User: The target is a chorismate mutase from Mycobacteriales, and the binder is a nanobody. Where do they meet?

Target sequence: MAANKWNTKAPIEDPARVEQVLVTVATDASAQGVDPDRVRRMFRDQISATESIQYTRFAQWKLDPAVAPATAPDLASSRGVIDGLNRTMVDQMVAQWPLLQSPDCGQRVREATDAVAASRGLDELYRHALSFATRSYCG

Starting nanobody: QLQLVESGGGLVQAGGSLRLSCTASGSSDAMGWFRQGPGKEREFVAVINIRSGETYYVDSVKGRFTISRDNAKNTLYLQMNSLKSEDTAVYYCAAIVMILLLLEYYWGKGTRVTVSS

Structure prediction before any mutation:
Amino acid sequence: MAANKWNTKAPIEDPARVEQVLVTVATDASAQGVDPDRVRRMFRDQISATESIQYTRFAQWKLDPAVAPATAPDLASSRGVIDGLNRTMVDQMVAQWPLLQSPDCGQRVREATDAVAASRGLDELYRHALSFATRSYCG
Amino acid sequence: QLQLVESGGGLVQAGGSLRLSCTASGSSDAMGWFRQGPGKEREFVAVINIRSGETYYVDSVKGRFTISRDNAKNTLYLQMNSLKSEDTAVYYCAAIVMILLLLEYYWGKGTRVTVSS
């Protein structure tokens, strides 16, 4: 995604696509009996965190273009694939909904994000982005 | 870190069949096949969502190629039927991990498929 936007000079932010995603995930959440407004806020935070990482990568590539990746195949043009991954994320939120309502939510979310960051070798930029992306998970 | 090992490429006559395999060392959100023909850029062929099992194909292979996965072996397959000379390419297995809403791609080294007329 970021490499394709960099090589085509496309904008990082796409408000029309963001709104389409938010409507879709809120509708899916409502159909499964969870609060669609909360799921919408959770996804909005995810999108903002994602954009922050893309802006940081663009800044780095501006200073060192030789490390910017060449144009690569991009599944983003396959909207069905992306919509399927988003549905999977909503399904996981629904499956974990009782945990998200519990008083242990904050600790459990911190433990989960720390585990993901460790297992994937994520740097401080990604760790900060994960913290921001999950800030509304507990209400 | 995530490692992918492809196999199954080779020389096959037009109209023939071939099955590609890819074993992954870890988990991902989706897995797929991409290909790069002579003088062309790497292009999408097929992808499977690991949790949902949903599959997606580029139009030129629909009805001829089938992507599938053996969850127990963490192995991805591409069954290629009714092969055409235009299917000649290096085929790359990909594992796709979604962190936040970003897709991170992990690539195999590729396996060559040559379709002779």

Advisor: On a mostly helical surface of the enzyme that mixes hydrophobic and polar side chains. None of these binders has been made or tested; structures and outcomes alike are predictions. Numbering is sequential along each chain, not by an antibody scheme.

User: Compare each mutant with the best design so far. How do L102->I + E104->Q affect the thermodynamic favourability of binding?

Advisor: It is predicted to go down sharply. Binder L102 originally rests against target T50, I53, Q54 and Y126, while binder E104 forms a salt bridge with target R57 and a hydrogen bond with Y126. The mutant cannot be placed reliably. Losing the charge may matter, but the two mutations aren't separated.

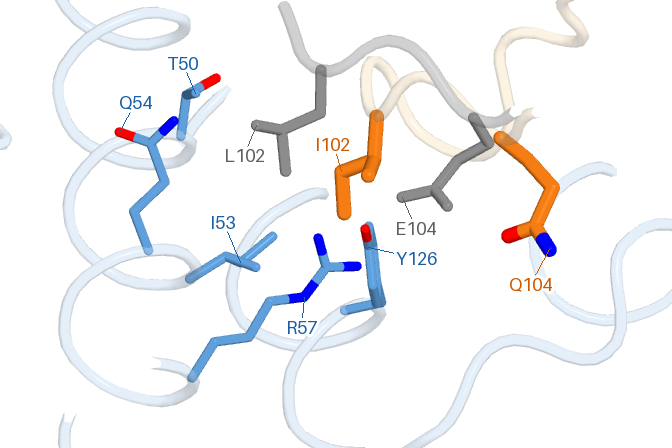
L102->I + E104->Q laid onto the earlier pose, with old side chains gray, new ones orange, and target T50, I53, Q54, R57 and Y126 blue. Throughout, dashed lines are the polar contacts of just the one model drawn; the text follows the consensus of the predictions, so the two can differ.

User: Judge M98->R: does binding drop?

Advisor: No, predicted binding climbs greatly, and the mutation is kept. Arginine preserves methionine's contact with target L85 and adds a hydrogen bond to N86. Its long stem and polar tip plausibly suit this mixed patch.

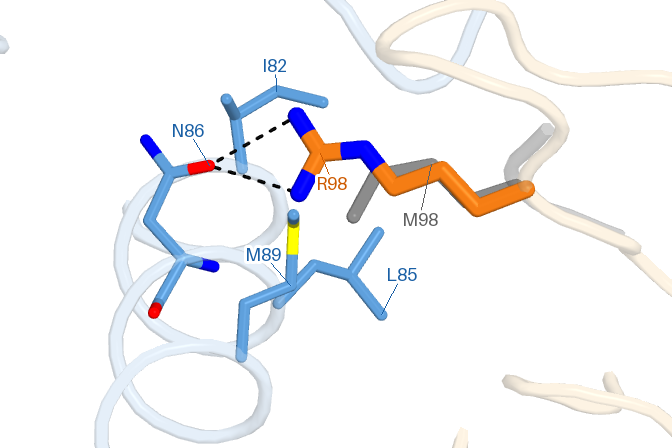
M98->R beside target I82, L85, N86 and M89.

User: What happens to affinity with N49->L + L101->R?

Advisor: Predicted affinity falls steeply. Binder position 49 trades hydrogen bonds to target T88 and the G84 backbone for packing against G84 and L85. Binder R101 gains a bond to target N86 but loses M89, and binder Y105 loses two hydrogen bonds. A bulky, charged residue may fit poorly at 101, though either mutation could be responsible.

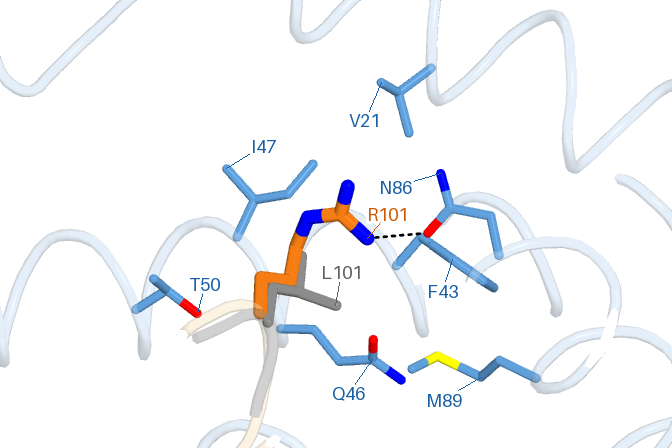
L101->R among target Q46, I47, T50, N86 and M89.

User: Does the S52->T mutant still hold on as well?

Advisor: No, it is expected to hold on less well. Both side chains only graze target T88, but binder N49 loses its hydrogen bond to that residue, perhaps disturbed by the added methyl group.

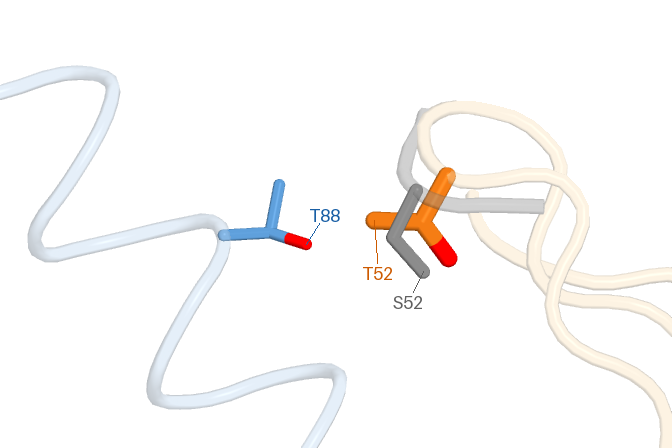
S52->T near target T88.

User: Claim: N49->M + L101->Q and the best design so far bind about equally. True or false?

Advisor: False; the mutant is predicted to bind better, and both mutations carry forward. Binder M49 replaces asparagine's hydrogen bonds with packing against target V81, G84 and L85. Binder Q101 keeps leucine's contacts with target Q46, I47 and T50, loses M89, and adds hydrogen bonds to Q46 and N86. Binder D29 also gains a salt bridge with target R120. A neutral amide may suit 101, but neither mutation can be credited alone.

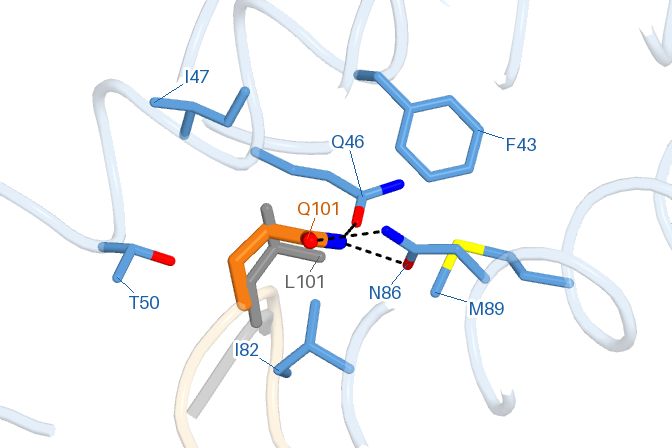
L101->Q among target Q46, I47, T50 and N86.

User: How does Y105->W affect the favourability of binding?

Advisor: It goes down greatly in the predictions. Tyrosine lies against target P73 and hydrogen-bonds to S78; tryptophan gives up both for target L75. The larger ring, lacking a hydroxyl, probably cannot sit the same way.

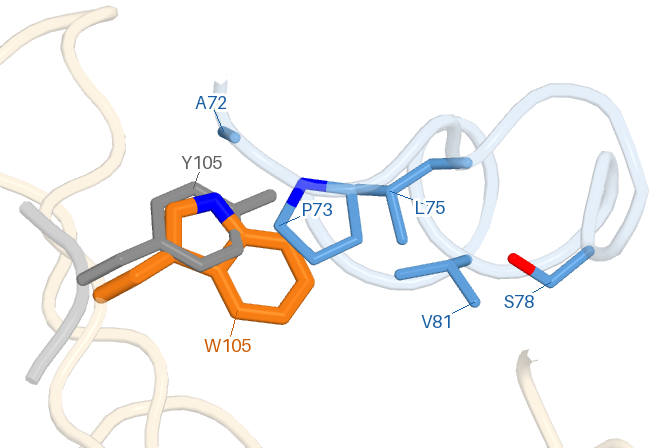
Y105->W near target P73, L75 and S78.

User: Judge M49->V: does binding drop?

Advisor: No, computed binding holds steady, and M49 stays. Valine loses target V81 but still touches G84 and L85, which apparently suffices.

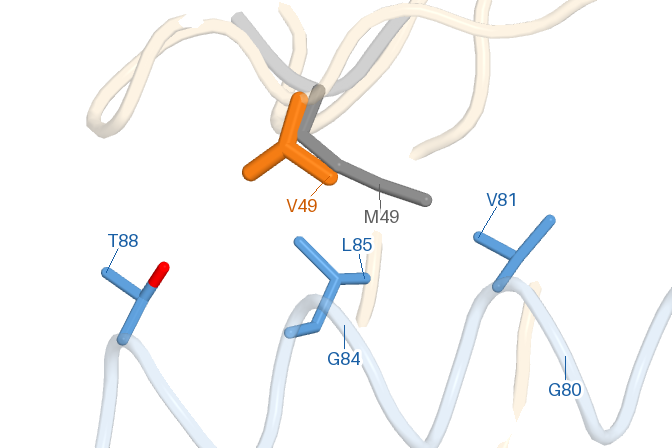
M49->V beside target V81, G84 and L85.

User: What happens to affinity when L102->E is introduced?

Advisor: Predicted affinity rises, making this the best design so far. Leucine lies against target M1, T50, I53 and Q54. Glutamate keeps the packing only at M1, but hydrogen-bonds to target Q54 and the backbone of M1 and A2. These donors seem to reward a carboxylate enough to offset the lost packing.

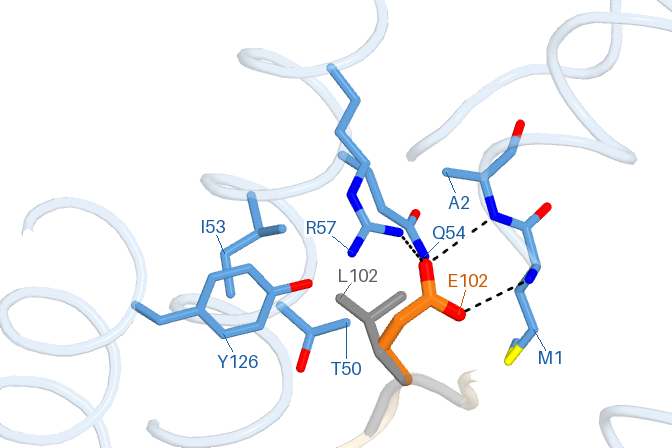
L102->E with target M1, A2, T50, I53 and Q54.

User: Does R98->I + E104->D still hold onto the target as well?

Advisor: No, its modelled hold is far weaker. Binder I98 keeps target L85 but loses M89 and the bond to N86. Binder D104 still pairs with target R57, while the salt bridge from binder E54 to target R87 disappears. The shorter side chains may strain the fit, but their effects aren't separated.

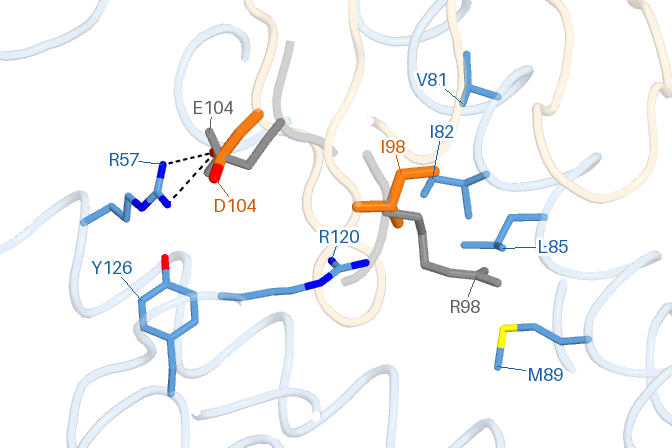
R98->I + E104->D with target R57, L85, M89 and R120.

User: Claim: R98->F binds about as well as the best design so far. True or false?

Advisor: False; it is predicted to bind worse. Phenylalanine contacts target I82, L85 and M89, but the hydrogen bonds to target N86 and R120 go. Nearby, binder Q101 loses its backbone bond to target T50, suggesting that the rigid ring displaces the loop.

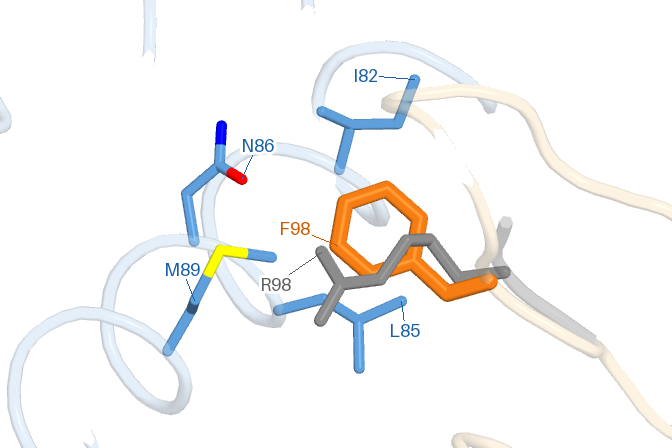
R98->F beside target I82, L85, N86 and M89.

User: How is the favourability of binding affected by R98->M?

Advisor: It is essentially unaffected in the predictions, and R98 stays. Methionine settles against target I82 and L85 without arginine's hydrogen bonds. The bond to target N86 thus looks dispensable in this design, despite arginine's large earlier gain. Binder Q101 now also bonds to N86, which might explain the difference.

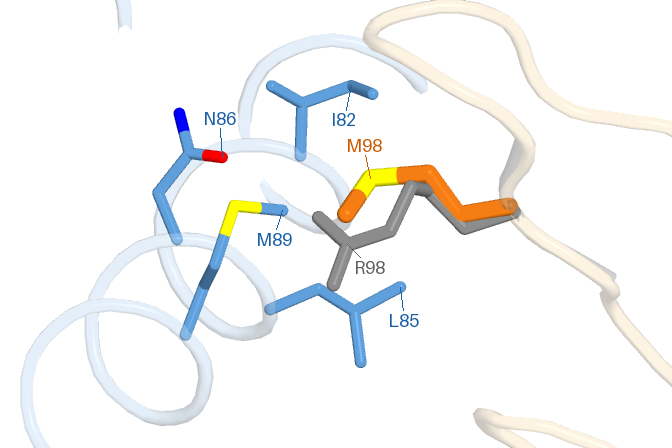
R98->M beside target I82, L85, N86 and M89.

User: Judge M49->V + S52->M: does binding drop?

Advisor: Yes, predicted binding drops. Binder M52 touches target T88 more fully than serine does, but binder V49 keeps only target G84, losing V81 and L85. Since M49->V alone is neutral in an earlier design, suspicion falls on the larger residue at 52, or on the combination.

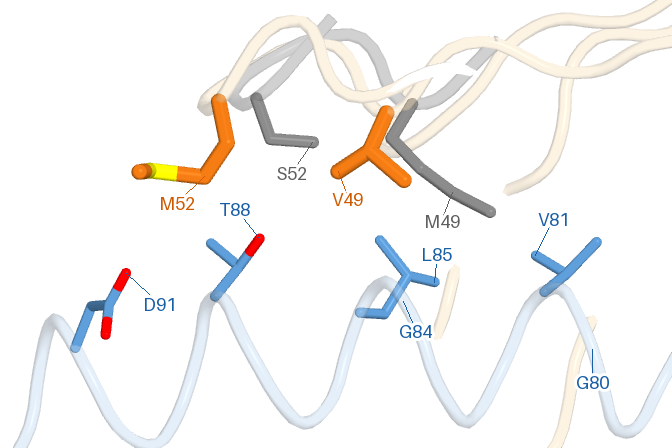
M49->V + S52->M near target V81, G84, L85 and T88.

User: What happens to affinity with Y56->S?

Advisor: Computed affinity holds steady, and Y56 stays. Tyrosine hydrogen-bonds to target R87, whereas serine makes no lasting contact, so that bond seems to contribute little.

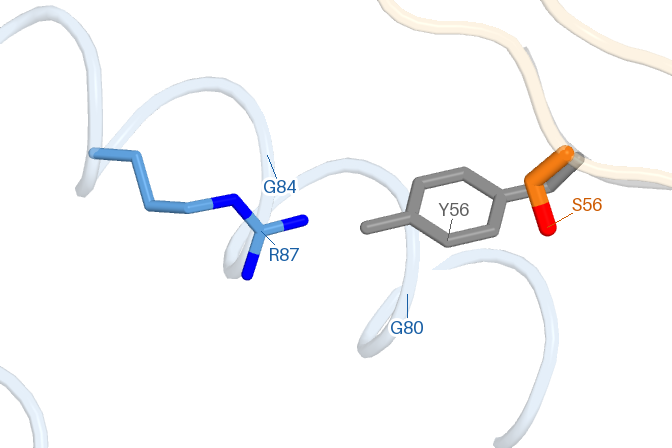
Y56->S near target G80, G84 and R87.

User: Does A30->V + L100->F hold on as well as before?

Advisor: No, it is predicted to hold on far less well. Binder V30 presses against target V81 and L85, where alanine only brushes V81. Binder F100 keeps leucine's contacts with target A49, A129 and L130 and adds Q46, I53 and A133, while binder I99 loses target L122. The extra contacts may reflect crowding by either mutation.

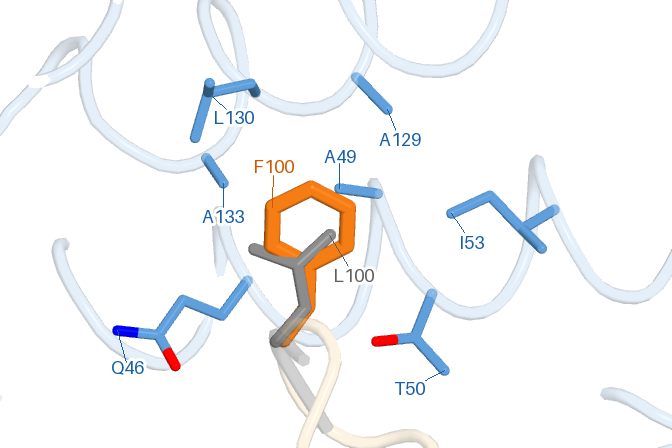
L100->F among target A49, I53, A129, L130 and A133.

User: Claim: S52->L + Y105->H and the best design so far bind about equally. True or false?

Advisor: False; modelled binding is far worse. The nanobody shifts, and its L52 loses serine's faint contact with target T88. Binder H105 only skims target T24, abandoning P73 and S78. Other mutations at each position also fare poorly, so both may contribute.

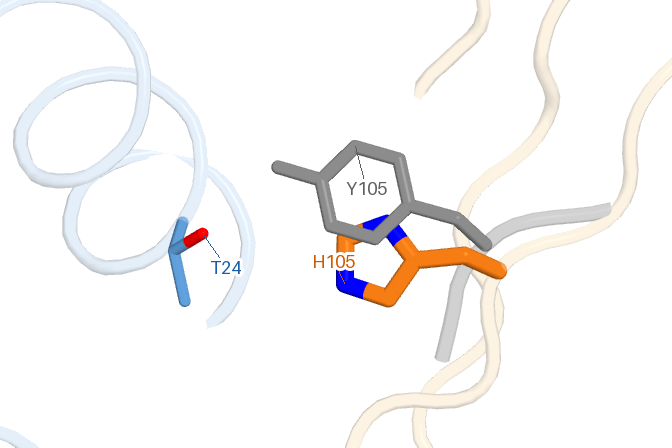
Y105->H near target T24, with the old binder laid onto the new pose.

User: Which design is best overall?

Advisor: The one carrying N49->M + M98->R + L101->Q + L102->E. It is predicted to bind far better than the start, with a confidently modelled interface.

Final sequence: QLQLVESGGGLVQAGGSLRLSCTASGSSDAMGWFRQGPGKEREFVAVIMIRSGETYYVDSVKGRFTISRDNAKNTLYLQMNSLKSEDTAVYYCAAIVRILQELEYYWGKGTRVTVSS

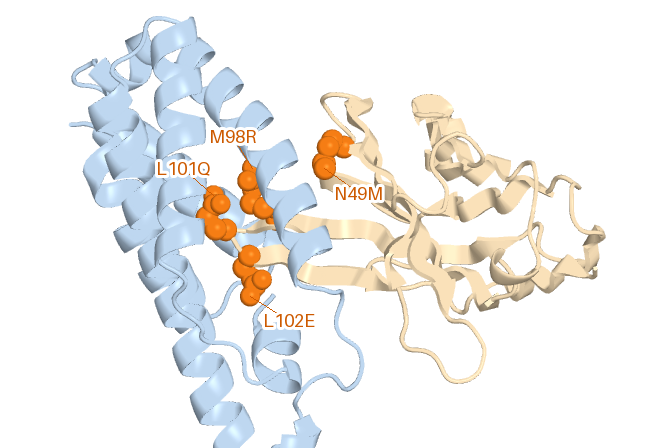
The final complex, with the target pale blue, the binder pale orange, and side chains that differ from the start as orange spheres.

User: What does this target want from a binder?

Advisor: The predictions favor an interface carried by binder positions 98 to 105, combining hydrophobic packing with well-placed polar groups. Binder I99, L100 and L103 cover hydrophobic helix surfaces. Around them, the preferred residues are flexible arginine or methionine at 98 against target L85, glutamate at 102 for target Q54 and the N-terminus, and tyrosine at 105 for target P73 and S78. Glutamine at 101, facing target Q46 and N86, and glutamate at 104, facing target R57, also look suitable, though that evidence comes from paired mutations. Binder position 49 accepts methionine or valine, and 56 can do without its ring.

The predictions disfavor enlarging binder S52, phenylalanine at 98 and tryptophan at 105. With less certainty about the individual cause, they also argue against arginine at 101 and added bulk at 30 and 100.